Scientist: The starting design is an 81-residue minibinder against a bacterial nucleotidyltransferase domain-containing protein. How does it sit on the target?

Target sequence: MKTQALIKLCLNAFPELQAIYLFGSYDTENEWTNSDVDIALLLPYQLTNNLYLTKLHQQLEQLYQKPVDLINLRQVTTVFKKEIIMAERRVYCADQYKTDEFEMLTLSFYQKLNEERQEILQEFFLTKIAYE

Starting binder: SASLFAALGSLSAEFANAMREFRAVPRKPKSGGGSEAEREERREEFKEIRTRMKEIIREYIKIQPELEEFIEREAARRAPQ

Predicted complex (target, then binder):
Amino acid sequence: MKTQALIKLCLNAFPELQAIYLFGSYDTENEWTNSDVDIALLLPYQLTNNLYLTKLHQQLEQLYQKPVDLINLRQVTTVFKKEIIMAERRVYCADQYKTDEFEMLTLSFYQKLNEERQEILQEFFLTKIAYE
Amino acid sequence: SASLFAALGSLSAEFANAMREFRAVPRKPKSGGGSEAEREERREEFKEIRTRMKEIIREYIKIQPELEEFIEREAARRAPQ
Repeated sequence: MKTQALIKLCLNAFPELQAIYLFGSYDTENEWTNSDVDIALLLPYQLTNNLYLTKLHQQLEQLYQKPVDLINLRQVTTVFKKEIIMAERRVYCADQYKTDEFEMLTLSFYQKLNEERQEILQEFFLTKIAYE
Repeated sequence: SASLFAALGSLSAEFANAMREFRAVPRKPKSGGGSEAEREERREEFKEIRTRMKEIIREYIKIQPELEEFIEREAARRAPQ
């Protein structure tokens, strides 16, 4: 019931909305009375402070009767994007191919960061072994 | 340990293979637009690749704390001067 209202409010505010993700503890076994509702929007652009975002935020807090944390997924770090994608709580998707492409590219960027770190660590251990 | 680095290498290779498969799937049919069955098959292929990538990332995440502990132990063992 609230999921459909969430989608409608978000699309009214941002007609170009690509996806909506839930994250954090809301609507999970870890939810408690004072849990925030954490919502990530996938938009095709970056947001600055604007009237539509402020209005949407107020409407969502009214809907859930809880504090709402509302973010644009394109404006957060690769690690945070990965966390939200890996929670597997995508509740709306306008175009499955484009959204799946975004997710797979994000996971690729995350894996590349980790591969670069692992290569540095391996070189460090090979150097220490040779020195000893 | 060598087994940790071998596991990381295997996961990286599996992920690279999944990315190659994703990039190889045609974004648009070569001609004729394709049937609904063909479009549904393409959507399922993307879903399967996405699922496999997520499984690989989950395994990578599980290994990271163990790798960090190994690195810290090896640094401490070899550093006392």

Colleague: It lays two helices, joined by a loop, against a mostly helical surface. On its first helix, F15 rests on target L107, S108 and Q111, and F22 on E101 and M104. On the second, I49 and M53 cover target M104, while I57 meets M86, L107 and Y110. Binder F5, F70 and I71 gather around target F125. Salt bridges flank these nonpolar contacts, including binder R27 to target E101 and binder E68 to target R117.

All the structures and binding outcomes here are predictions, with no measured affinities behind them.

Scientist: The first trial makes two replacements in the binder, P29→W and K47→Q. What happens?

Colleague: The pair comes out ahead in the prediction and becomes the incumbent, the best design so far. Neither original residue has a steady target contact. Now W29, in the loop, lies against target Y97, and Q47, on the second helix, hydrogen-bonds to target D100. Binder R50 also gains a salt bridge to E88. Aromatic packing and the new polar contacts could each help, but their shares can't be separated.

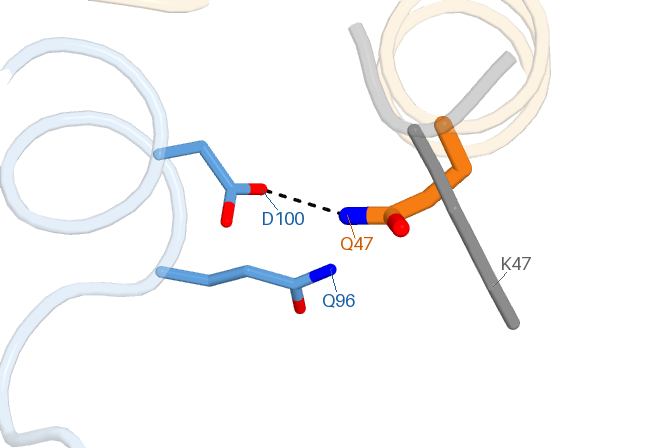
Binder K47→Q beside target Q96 and D100, with the old side chain gray, the new one orange and target residues blue. In every panel, a dashed line is a polar contact in that particular model; some don't hold up in repeat predictions, and the text doesn't count them.

Scientist: What about I57→V with E74→R, both on the second helix?

Colleague: That is a predicted loss, so the incumbent stays. V57 keeps isoleucine's partners, target M86, L107 and Y110, and adds K82. R74 leaves target F125 for F124 and K128. Binder K54 and Y60 lose hydrogen bonds to the I85 backbone and Q118. Valine may fill its space less well, or arginine may be uncomfortable beside a positive lysine.

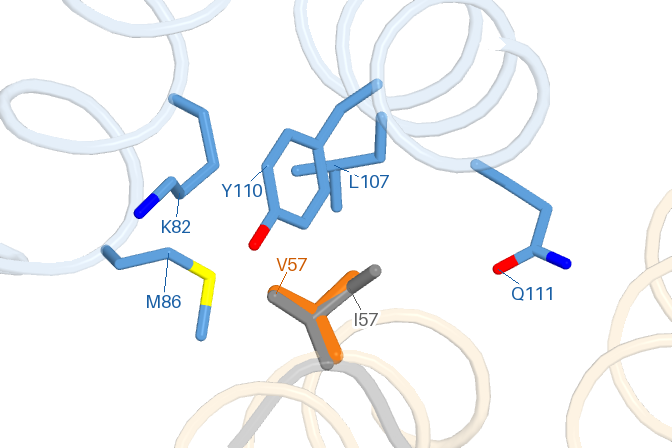
Binder I57→V among target K82, M86, L107, Y110 and Q111.

Scientist: And N17→E together with R43→S?

Colleague: The prediction is about level, and neither is kept. Position 17, on the first helix, has no steady target contact either way. On the second helix, serine gives up arginine's packing against target Q96. The hydrogen bonds from binder Y60 to Q118 and Q64 to R117 also go, suggesting that these polar contacts matter little.

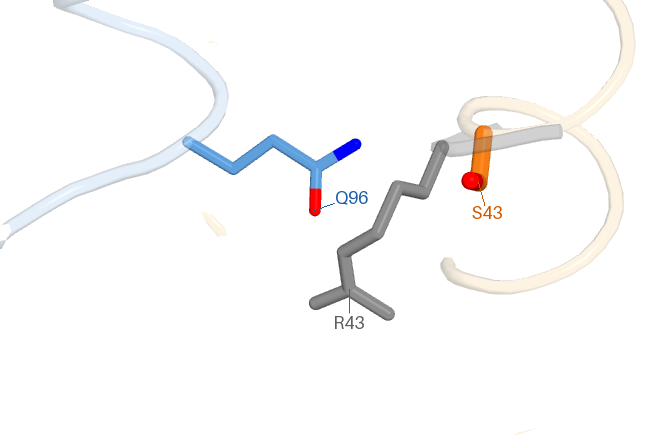
Binder R43→S near target Q96.

Scientist: How does K54→M fare by itself?

Colleague: It is predicted to bind better and becomes the incumbent. Lysine, on the second helix, forms salt bridges with target E88 and E103, hydrogen-bonds to the I85 backbone and leans on M86 and E88. Methionine trades the polar bonds for packing against I85, M86, E88 and L107. Elsewhere, binder I49, I61 and E68 gain packing, though R50 loses D100. My inference is that this partly hydrophobic spot suits a flexible, uncharged chain that carries little cost for shedding water.

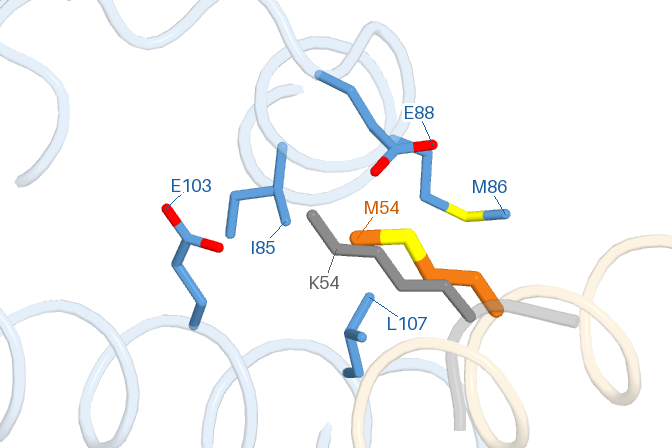
Binder K54→M with target I85, M86, E88, E103 and L107.

Scientist: One helical turn along, what does R58→I do?

Colleague: The modelled interaction is essentially unchanged, so R58 remains. Isoleucine still touches target M86 but cannot make arginine's salt bridge to E88, while binder Q64 gains a hydrogen bond to the N114 backbone. The bridge appears dispensable, and a more hydrophobic side chain brings no evident benefit.

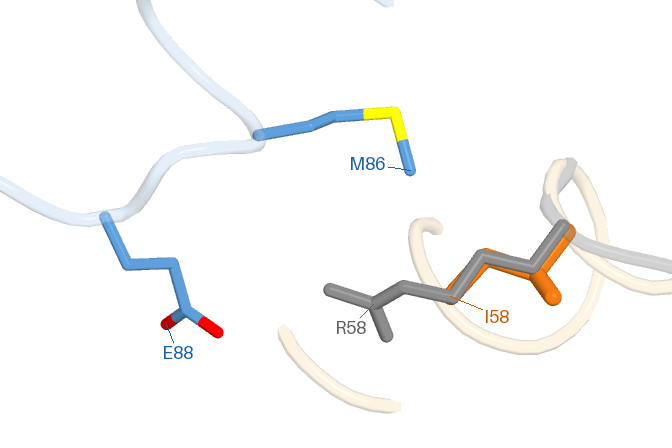
Binder R58→I beside target M86 and E88.

Scientist: And M19→V, on the first helix?

Colleague: Neither a gain nor a loss is predicted, and it isn't adopted. Methionine rests against target S108, which the shorter valine only grazes. That contact with a small polar residue probably contributes little.

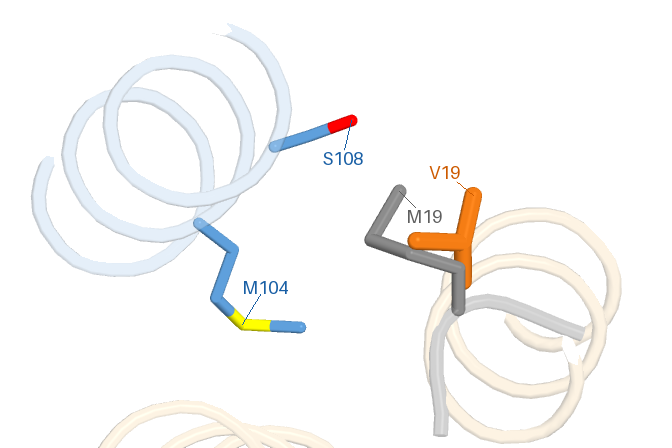
Binder M19→V near target M104 and S108.

Scientist: What happens with R43→S alone?

Colleague: It is about as likely to bind, by the model, so the incumbent holds. This time serine's hydroxyl makes a hydrogen bond to target Q96 in place of arginine's packing. The position seems to accept either a long charged chain or a small polar one.

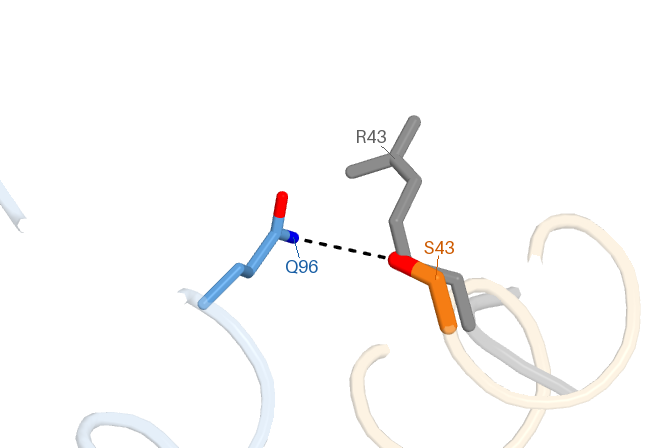
Binder R43→S and target Q96.

Scientist: Suppose R43→S comes with K30→H and E68→I?

Colleague: The combination draws level in the prediction and is set aside. In the loop, H30 loses lysine's contact with target Y97, though binder R27 picks one up. S43 both touches and hydrogen-bonds to Q96. On the second helix, I68 retains glutamate's packing on target L121 without its salt bridge to R117. That bridge looks optional, at least in this combination.

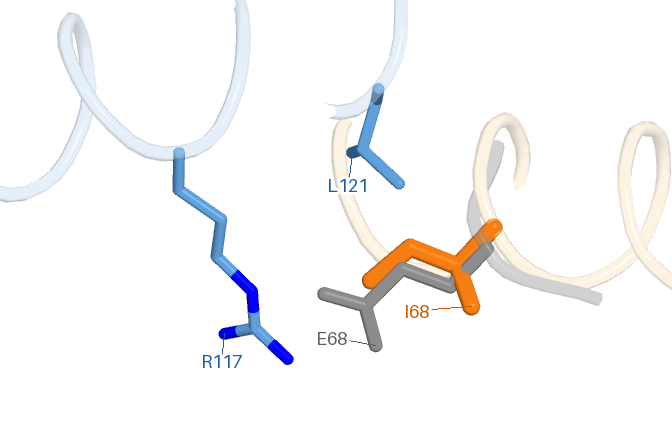
Binder E68→I beside target R117 and L121.

Scientist: What about F5→L and L8→A, near the start of the first helix?

Colleague: The modelled interaction gets weaker, and both are dropped. L5 still meets target L121 and F125 but loses phenylalanine's contact with Q122. A8, like leucine, touches Q118. Further away, binder M54 and I57 lose L107, and S12 switches its hydrogen bond from E115 to Q111. Two smaller side chains plausibly cover less surface and let the binder shift, though neither is tested alone.

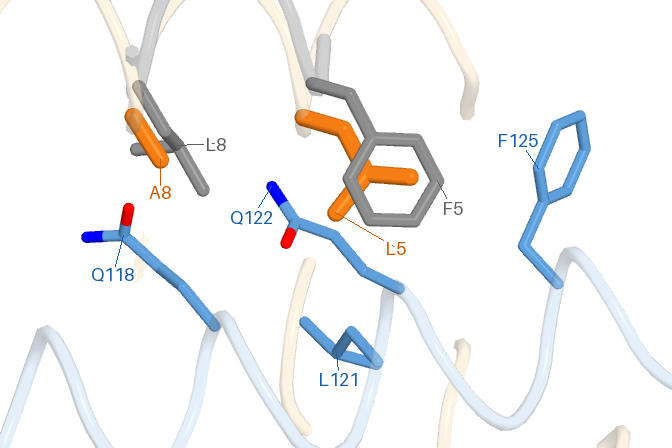
Binder F5→L and L8→A with target Q118, L121, Q122 and F125.

Scientist: How about F5→V, M54→Y and I71→V together?

Colleague: They bring a large predicted loss and are discarded. The model cannot place the binder with confidence, so there are no new contacts to interpret. In the incumbent, F5 covers target L121, Q122 and F125, I71 covers F124, F125 and I129, and M54 sits by M86 and L107. The valines may thin the packing around F125, and tyrosine's rigid ring may not fit where methionine does. No single replacement can be blamed.

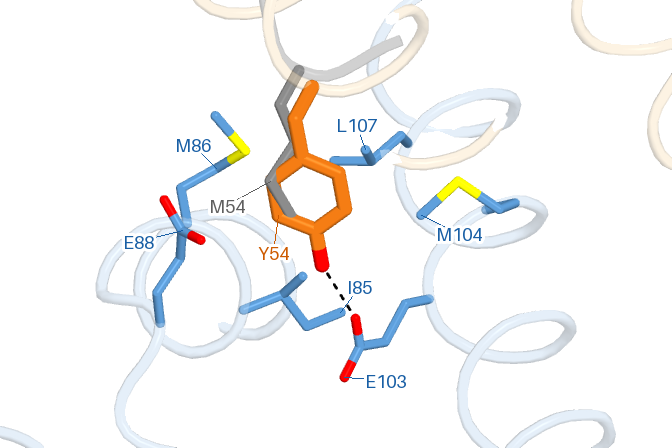
Binder M54→Y with target I85, M86, E88, E103, M104 and L107.

Scientist: What do L8→F and Q64→Y do?

Colleague: That design is much less likely to bind, by the model, and the incumbent stays. F8 adds target N114 to leucine's contact with Q118. On the second helix, Q64 only skims the target, whereas Y64 presses on N114 and R117 and hydrogen-bonds to the latter. But binder S12 loses its packing on E115, Q47 its bond to D100, and M54 its contact with L107, while R50 and E74 gain contacts. Two rings converging on N114 might unsettle the fit, although the contacts don't explain so large a loss.

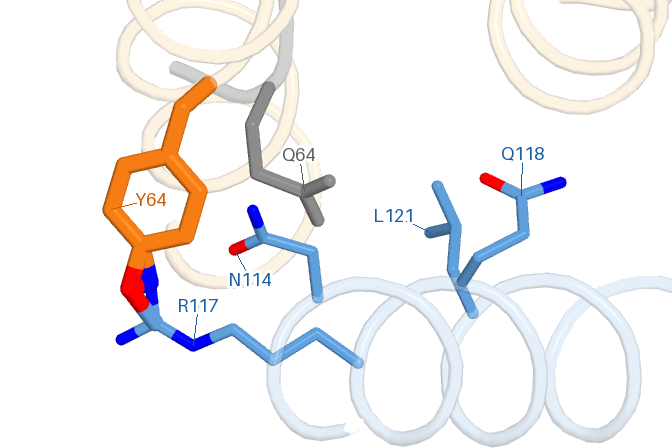
Binder Q64→Y beside target N114, R117, Q118 and L121.

Scientist: And R78→K, near the end of the second helix?

Colleague: Predicted binding holds steady, and R78 is retained. Both side chains lie against target I129 and hydrogen-bond to its backbone, and lysine also touches E132. Either long, positive residue seems able to do the job.

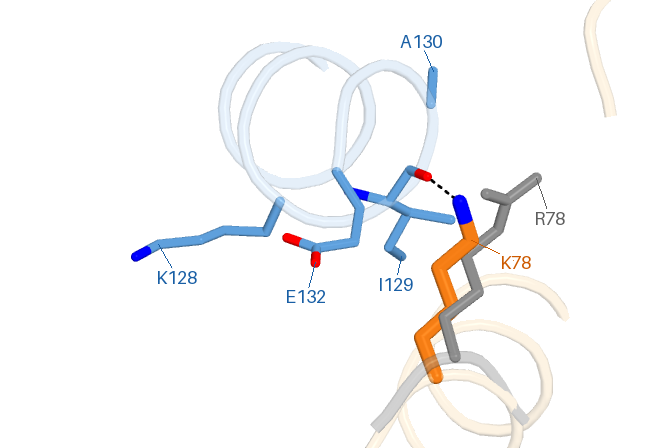
Binder R78→K with target K128, I129, A130 and E132.

Scientist: What comes of I57→L with E68→F?

Colleague: The pair comes out behind in the prediction and isn't kept. L57 keeps target M86, L107 and Y110 and adds Q111. F68 stays on L121 but gives up the salt bridge to R117. Since I68 lacked that bridge at no evident cost, I suspect leucine's different branching or phenylalanine's bulk. Both trials altering I57 bring predicted losses, but each includes another replacement.

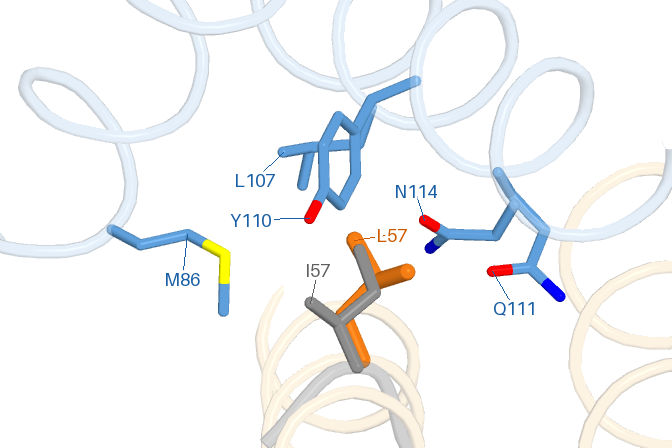
Binder I57→L among target M86, L107, Y110, Q111 and N114.

Scientist: How do A2→M, G9→K and R50→K fare?

Colleague: They give a predicted gain, and all enter the incumbent. On the first helix, M2 reaches target F125, with which alanine has no steady contact. Position 9 makes no steady contact before or after, though lysine generally favors a helix more than glycine does. On the second helix, R50 forms salt bridges with target E88 and E103, whereas K50 pairs with D100 and E103 and packs on M104, despite the like charge of R90 nearby.

Meanwhile, binder Q47 loses its bond to D100, and M54 loses I85 and L107, so those contacts seem inessential. Extra cover on F125, a steadier helix or the rearranged charges could account for the gain.

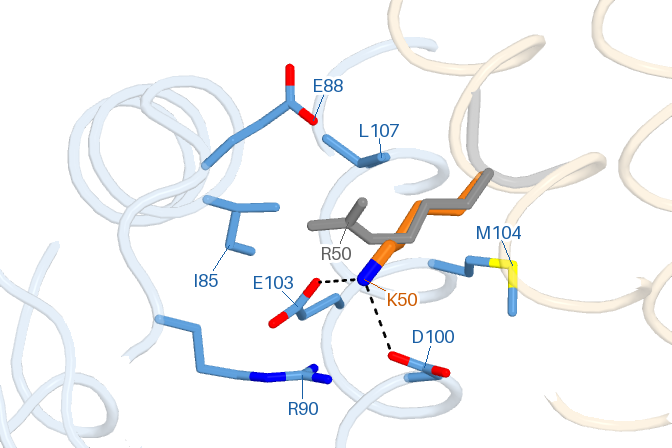
Binder R50→K with target I85, E88, R90, D100, E103, M104 and L107.

Scientist: What about R42→N?

Colleague: It makes no real difference to the prediction and is left out. Neither side chain at this second-helix position has a steady target contact, which fits that result.

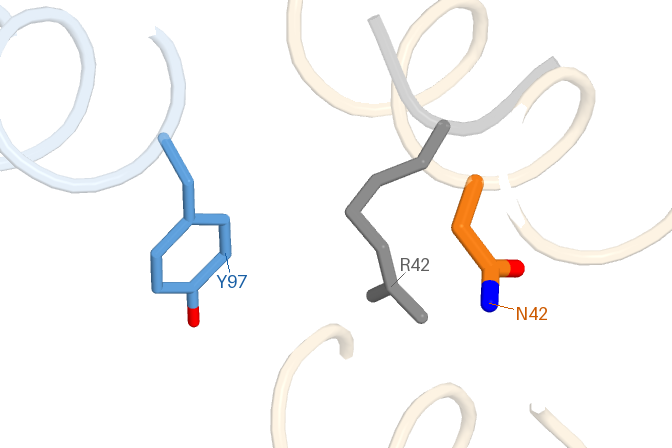
Binder R42→N with target Y97.

Scientist: And K28→L with I61→L?

Colleague: The modelled interaction gets stronger, making this the incumbent. Loop position 28 has no steady target contact before or after. On the second helix, I61 packs against target Y110, while L61 merely brushes it and K82, so direct contacts don't explain the gain. However, binder R27 and K30 gain salt bridges to target E101, and W29 regains Y97 as F46 leaves it. The loop may be settling more favorably, though I can't assign that to either replacement.

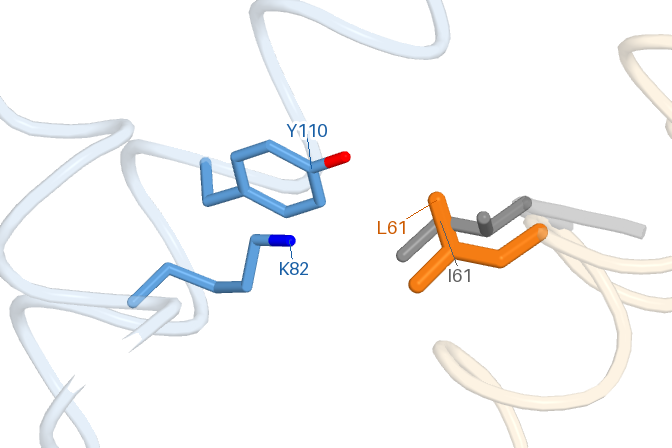
Binder I61→L near target K82 and Y110.

Scientist: What happens with S12→Y and R58→W?

Colleague: That design is predicted to bind worse, so both are dropped. On the first helix, serine hydrogen-bonds to target E115. Tyrosine instead spreads over Q111, N114, E115 and Q118 and bonds to the N114 backbone. W58 keeps M86 but loses the E88 salt bridge. Binder Y60 loses Q111, E74 loses I129, and R78 loses its bond to the I129 backbone. Because R58→I shed the same bridge without a predicted cost, the bulk of one or both rings is a likelier cause.

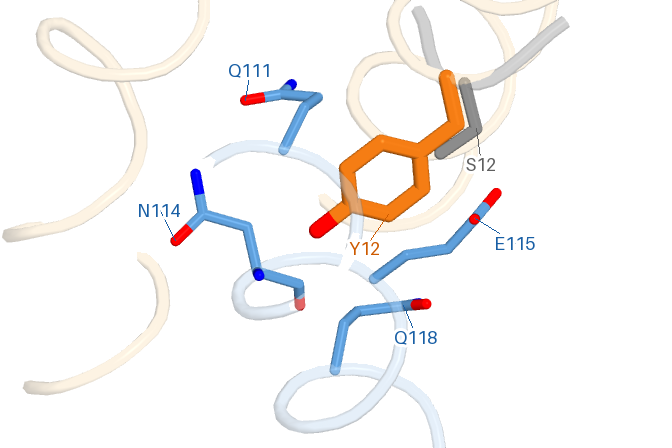
Binder S12→Y with target Q111, N114, E115 and Q118.

Scientist: Which design is best overall?

Colleague: The incumbent carrying A2→M, G9→K, K28→L, P29→W, K47→Q, R50→K, K54→M and I61→L. It is predicted to bind far better than the start, with a confidently modelled interface.

Final binder: SMSLFAALKSLSAEFANAMREFRAVPRLWKSGGGSEAEREERREEFQEIKTRMMEIIREYLKIQPELEEFIEREAARRAPQ

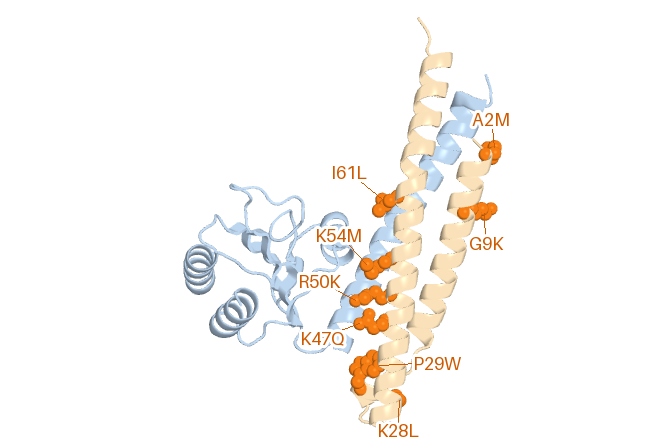
The whole final complex, with the target pale blue, the binder pale orange and side chains that differ from the start as orange spheres.

Scientist: So what does this target want from a binder?

Colleague: The predictions favor well-fitted nonpolar side chains along both helices. Binder F15, F22, F46, I49, M53 and I57 cover the stretch around target M104 and L107, and M2, F5, F70 and I71 enclose F125. The clearest single lesson is methionine over lysine at binder position 54, beside target M86, since that replacement gives a predicted gain on its own.

Around the loop, the favored design puts aromatic W29 against target Y97 and positive R27 and K30 by E101, while K50 faces D100 and E103. That evidence comes from combined replacements. Binder positions 19, 42, 43, 58 and 78 tolerate the alternatives tried.

The predictions argue against shrinking F5 along with L8 or I71, altering I57, or adding aromatic bulk at binder positions 8, 12 and 64, which face the polar stretch around target N114. The same caution applies to rings at 54, 58 and 68. Each warning rests on grouped replacements, but together they favor preserving the fit over simply adding contacts.